Side-chain choices in a nanobody against an XRE family regulator

The target was a bacterial transcriptional regulator of the XRE family, a group of helix-turn-helix DNA-binding proteins. The site was a mostly helical surface that mixed hydrophobic and charged side chains.

Target sequence: MGLKPSYKPLEITLIRKDKTKTDLKRDLKISPATLAKMSKGENVALSVLISICEYLECKMDEVIELVEDKETPTE

Starting nanobody, 116 residues: QLQLVESGGGLVQAGGSLRLSCTASGSINAMGWFRQGPGKEREFVAVIDWSDGSTNYVDSVKGRFTISRDNAKNTLYLQMNSLKSEDTAVYYCAATQSNLQGLQYWGKGTRVTVSS

Predicted starting complex, target first:
């Protein structure tokens, strides 16, 4: 089974918390390169995910989930 | 430029119901509702992911409000039941077309007044 990350939960959580990726960059110092990886469904450091959970006061499953890597779902 | 058109607001007695609608003129990735009461900050109400239909609500409306969508009409709905005076606010439809950029488009708002 091939799994890859999806950050769609984070997208919804940002909306729910009235925050944006600009807030993440500013307040957590998350690099544009790291944000680009998240937009592409690529791996990022666990420490980044932990800091996001602390900032948004949410759980890991509100930031990241695992999806099947059988296909490349882009667009 | 994406356009959002809201409707359905009005005056209702406490315990009553209203249904808000919001039609989008183009493609969307997520849509939701926010509200701003008199002298208060704008607050999140509900959001729906347009691709998989998953929903999230602020705790104060869980069990009373239902967010939904009609993909064919590109329309977002908010069914508000058991309305309370604290639900009085201008309700804004909001949308995003891009992951992680947050809400990019906002409607003009529709006023909901709940009389006690």
């Amino acid at each position: 089974m091939g799994l890859k990350p999806s950050y769609k939960p984070l997208e919804i959580t940002l909306i729910r918390k009235d925050k944006t990726k600009t807030d993440l960059k500013r307040d957590l110092k998350i690099s544009p390169a790291t944000l680009a990886k998240m937009s592409k469904g690529e791996n990022v450091a666990l420490s980044v995910l932990i800091s996001i959970c602390e900032y948004l006061e949410c759980k890991m499953d509100e930031v990241i989930e695992l999806v099947e890597d059988k296909e490349t779902p882009t667009e | 430029q994406l356009q959002l058109v809201e409707s359905g607001g009005g005056l209702v007695q406490a315990g009553g119901s209203l249904r808000l609608s919001c039609t989008a003129s183009g493609s969307i990735n997520a849509m939701g509702w926010f509200r701003q009461g008199p002298g208060k900050e704008r607050e999140f109400v509900a959001v729906i992911d347009w691709s998989d239909g998953s929903t999230n609500y602020v705790d104060s409306v869980k069990g009373r409000f239902t967010i939904s969508r009609d993909n064919a009409k590109n329309t977002l709905y908010l069914q508000m039941n058991s309305l309370k005076s604290e639900d009085t606010a201008v309700y804004y439809c909001a949308a995003t077309q891009s992951n992680l950029q947050g809400l990019q488009y906002w409607g003009k708002g529709t006023r909901v007044t709940v009389s006690s």

Residues are numbered sequentially along each chain, without an antibody numbering scheme. On the target, the site ran from Y7 along the helix bearing K8 to R16, through a loop to K21, and took in nearby M38 and S39. All structures were computed, and every statement about binding rests on a prediction of the interface rather than a measurement. Each variant carried one nanobody mutation and was compared with the parent sequence, meaning the best design up to that point.

The N99V variant, altered in the third antigen-binding loop (CDR3), was predicted to bind the target worse. Neither it nor the starting nanobody could be placed reliably on the target, so no contact explained the cost of trading a polar amide for a branched hydrocarbon.

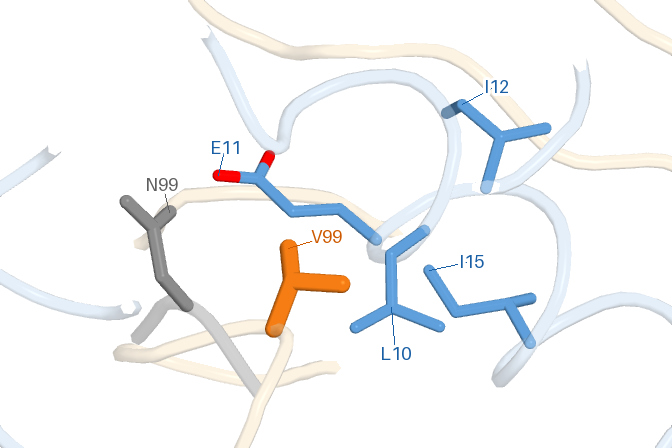
N99V is shown near target L10, E11, I12 and I15, with the old side chain gray, the new one orange and target residues blue. Only one of the repeated predictions is pictured each time, with dashes for its possible hydrogen bonds; the text goes by what most predictions agree on, which may be fewer bonds.

With L100F, next along CDR3, the modelled binder gripped the target about the same. The side chain became aromatic but stayed hydrophobic, and the binding geometry remained uncertain. Leucine was kept.

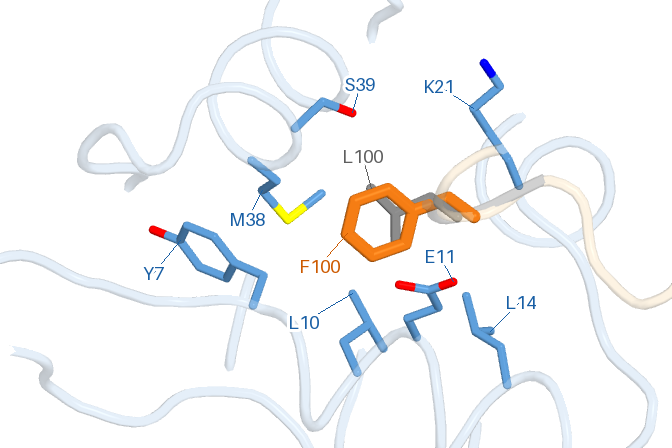
L100F is shown among target residues including Y7, L10, E11 and M38.

Against the target, T96I made for a worse binder in the prediction. It removed a hydroxyl and added bulk early in CDR3, but without a dependable model of either complex the cause stayed open.

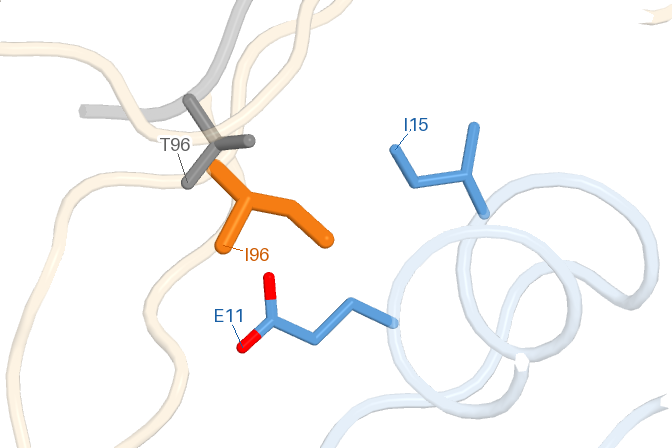
T96I is shown with target E11 and I15.

With G102A, also in CDR3, the binder appeared in the computation to bind less tightly. No contacts could be assigned, although in general alanine needs more room than glycine and permits fewer backbone conformations.

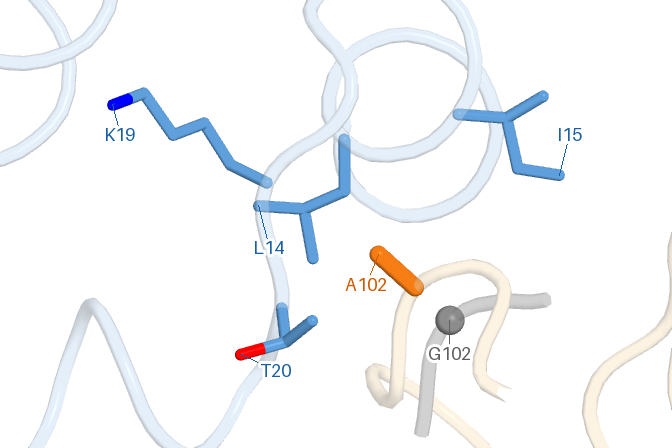
G102A is shown with target L14, I15, K19 and T20.

Swapping in V47L, on the strand leading into CDR2, was expected to leave an equally good binder. The variant could be placed on the target, with its leucine against target I12 and I15. That hydrophobic fit brought no clear advantage, and valine stayed.

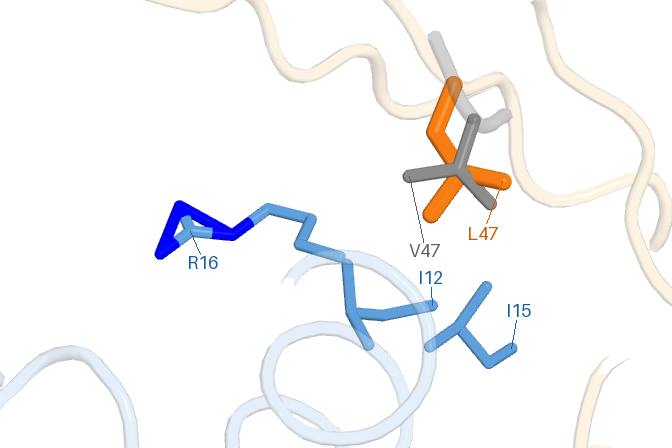
V47L is shown with target I12, I15 and R16.

The L103W variant was predicted to bind the target worse. Tryptophan may have been too bulky for this position late in CDR3, though neither complex was defined well enough to show a clash.

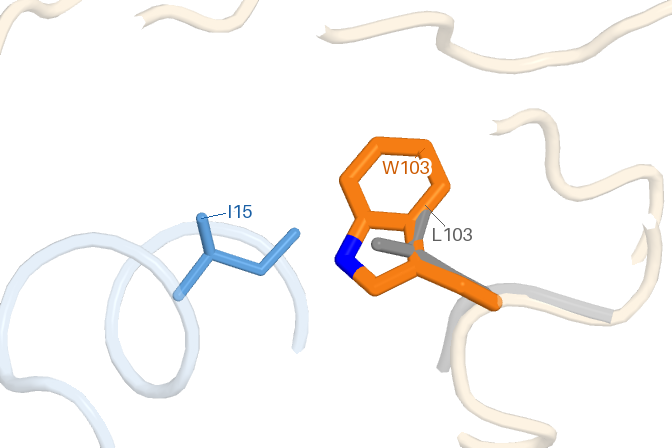
L103W is shown beside target I15, with the old binder laid onto the new pose.

With N29S, in CDR1, the computed grip on the target was about the same. One small polar residue replaced another, the nanobody's placement stayed unresolved, and the mutation was set aside.

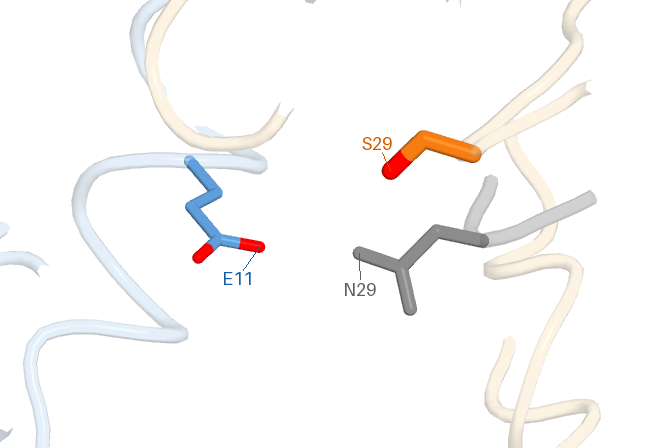
N29S is shown beside target E11.

S51R, in CDR2, made for an essentially unchanged binder in the prediction. The long, positively charged side chain did not settle the nanobody into a definite orientation, and the starting design remained the parent sequence.

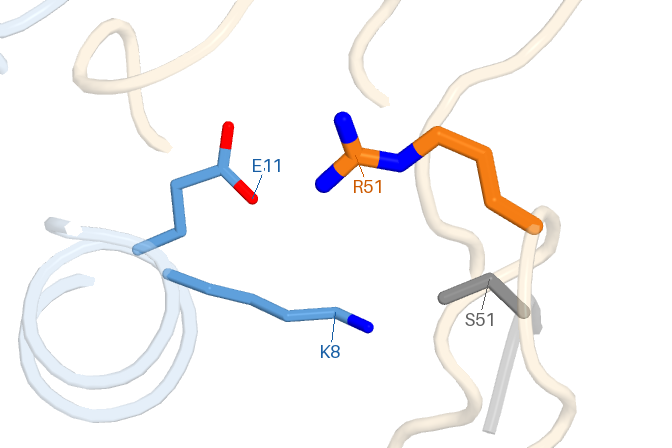
S51R is shown with target K8 and E11.

With N99K, the modelled binder appeared to bind the target more tightly. The complex now had a credible geometry, in which the CDR3 lysine lay against target E11. No salt bridge was seen, but a positive charge near that glutamate could explain why lysine did better than asparagine or valine. N99K entered the parent sequence.

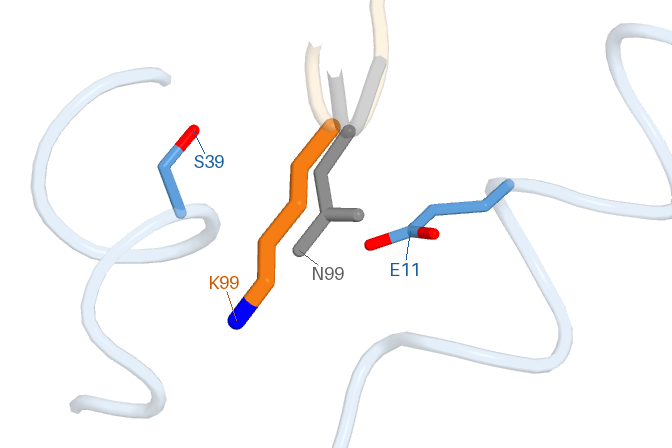
N99K is shown with target E11 and S39.

Swapping in A30L, in CDR1, was expected to leave a stronger binder. Alanine had only grazed target I15, whereas leucine reached far enough to pack against it. Elsewhere, binder N56 and the backbone of Y57 gained hydrogen bonds to target R16, and binder L100 gained a backbone hydrogen bond to target E11. An unfavorable approach between binder D49 and target E11, both negative, also disappeared. Filling a hydrophobic gap seemed to have reseated the wider interface, and A30L was carried forward.

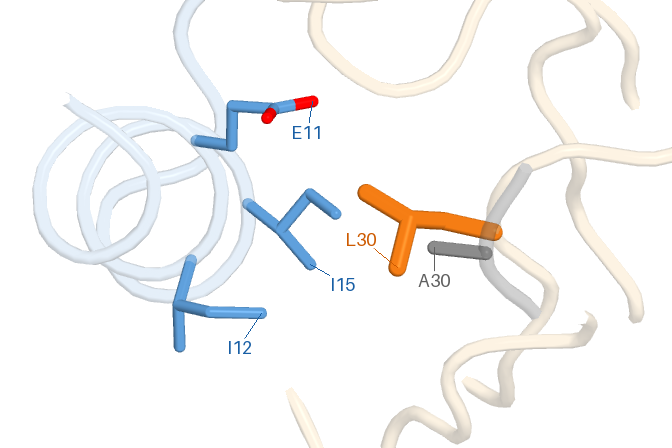
A30L is shown with target E11, I12 and I15.

The L100Q variant was predicted to bind the target far worse. In the parent sequence, this CDR3 leucine nestled against target L10, E11, M38 and S39, and with glutamine the nanobody could no longer be placed reliably. The two side chains are similar in size, which suggested that a polar amide was ill suited to the greasy surface of target L10 and M38.

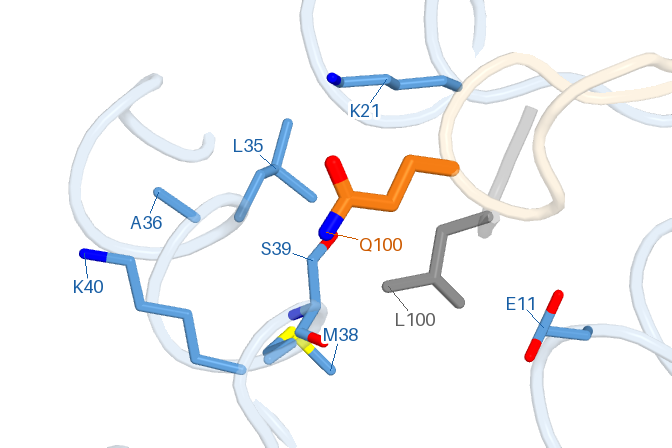
L100Q is laid onto the parent's pose, near target residues including E11, L35, M38 and S39.

With L100S, the modelled binder gripped the target far worse, and leucine's contacts again gave way to an undefined complex. Serine is both polar and short. Since phenylalanine had been tolerated, albeit in an earlier background, the position appeared to need a sizeable hydrophobic group. Leucine was retained.

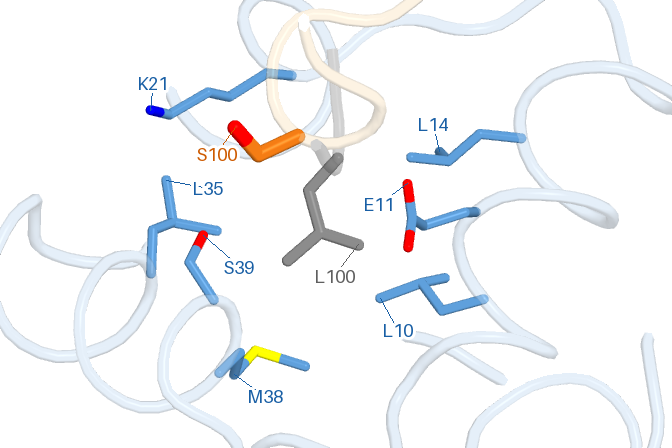
L100S is laid onto the parent's pose, near target residues including L10, E11, L14 and M38.

Against the target, D49R in CDR2 made for a far better binder in the prediction. Aspartate had rested against target K8 and formed a salt bridge with it. Arginine kept the packing, hydrogen-bonded to the backbone of K8 and formed a salt bridge with target E11 instead. There were costs: the arginine sat near the positive charge of K8, binder D52 lost its own salt bridge to that lysine, and binder K99 and L100 lost packing against target E11 and S39, respectively. Arginine's ability to engage both a backbone carbonyl and a carboxylate presumably outweighed them. D49R joined the parent sequence.

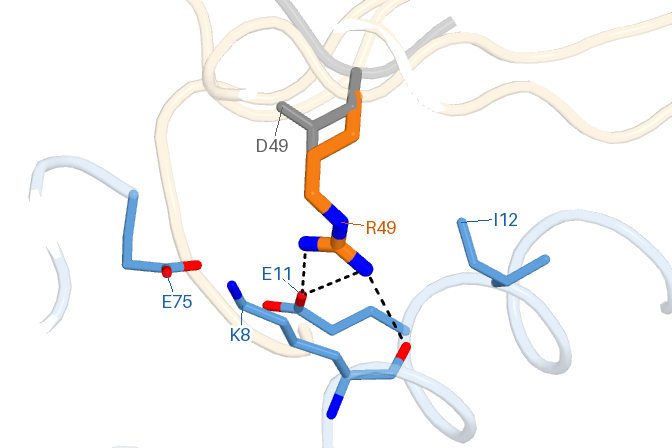
D49R is shown with target K8, E11, I12 and E75.

With L103M, the binder appeared in the computation to bind more tightly. Both side chains packed against target I15, so the contacts alone did not explain the gain. Flexible, unbranched methionine may have fitted that surface better than leucine or the bulky tryptophan tried earlier. L103M was kept.

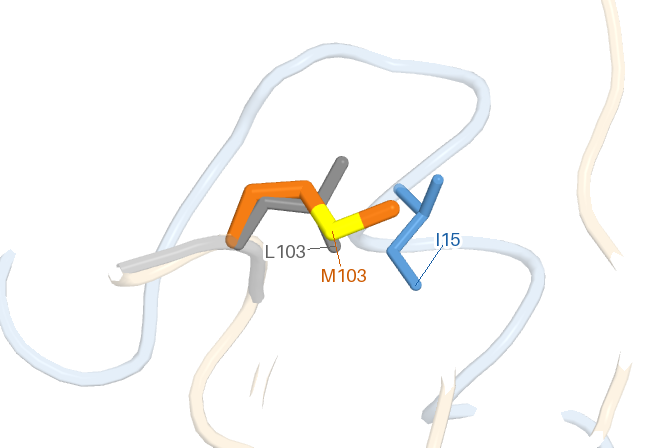
L103M is shown beside target I15.

Swapping in N29Y was expected to leave an equally good binder. Asparagine had only brushed target E11, while tyrosine lay against it and made a hydrogen bond. However, binder L100 lost its backbone hydrogen bond to the same glutamate, so gain and loss may have cancelled. Asparagine stayed.

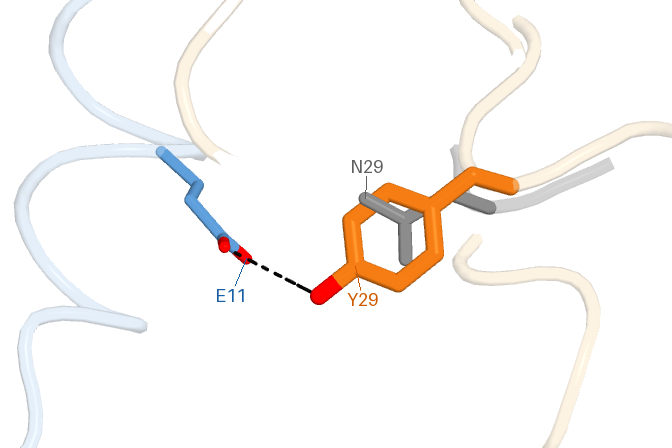
N29Y is shown beside target E11.

The K99P variant was predicted to bind the target far worse. Lysine by then made only glancing contact with target E11, K21 and S39. Proline packed against E11, and binder L100 gained packing and a backbone-to-backbone hydrogen bond with target K21. Yet binder L30 and V47 both came away from target I15, and binder F34 from target D18. Besides removing a charge, proline probably constrained CDR3 in a way that shifted the nanobody off the middle of the site. Lysine was retained.

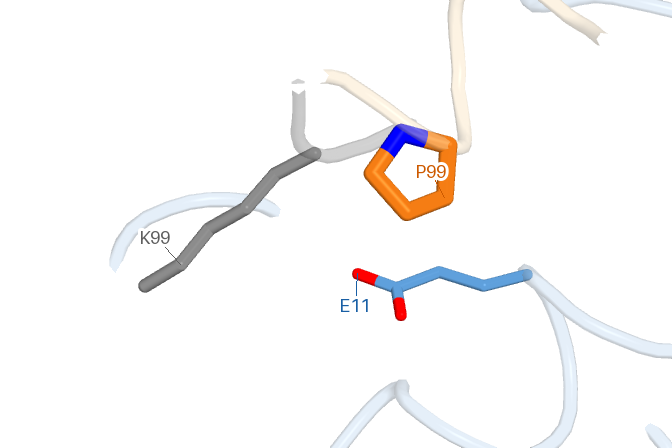
K99P is shown beside target E11, with the old binder laid onto the new pose.

With G102L, the computed grip on the target was far worse. Glycine had skimmed target L14, I15, K19 and T20, and with leucine no dependable complex emerged. Together with the earlier loss from alanine, this suggested that CDR3 passed too close to the target to admit a side chain, or needed glycine's flexibility. Glycine stayed.

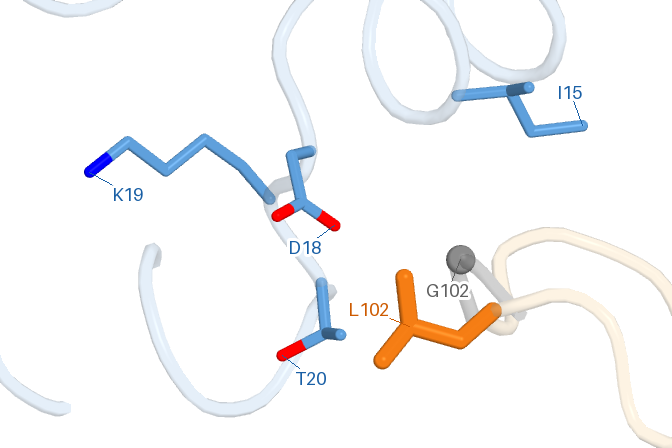
G102L is shown with target I15, D18, K19 and T20.

The best design of the series combined A30L, D49R, N99K and L103M. It was predicted to bind far better than the starting nanobody, and its interface was modelled with confidence.

Final sequence: QLQLVESGGGLVQAGGSLRLSCTASGSINLMGWFRQGPGKEREFVAVIRWSDGSTNYVDSVKGRFTISRDNAKNTLYLQMNSLKSEDTAVYYCAATQSKLQGMQYWGKGTRVTVSS

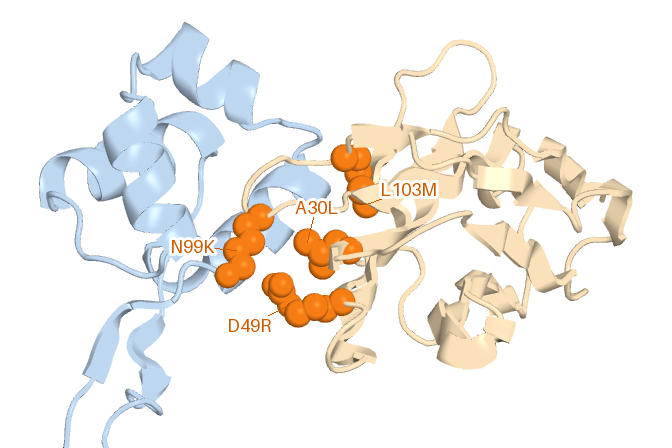
The whole final complex is shown with the target pale blue, the binder pale orange and the side chains that differ from the start as orange spheres.

For this target, the predictions favored a hydrophobic cover over I15, supplied by binder L30, F34, F44, V47 and M103, with leucine preferred to alanine at position 30 and methionine to leucine at 103. They also favored a sizeable hydrophobic residue at binder position 100, where leucine met target Y7, L10, E11 and M38. Polar contacts surrounded this core: binder R49 paired with target E11 and the backbone of K8, framework R42 paired with target D18, binder N56 and Y57 hydrogen-bonded to target R16, and binder Q101 joined target K21 backbone to backbone. Arginine was strongly preferred to aspartate at binder position 49, and lysine was the best residue tried at 99, while the changes at 29 and 51 mattered little. The choices to avoid, by these predictions, all lay in CDR3: polar residues at 100, valine or proline at 99, isoleucine at 96, tryptophan at 103, and added bulk in place of glycine at 102.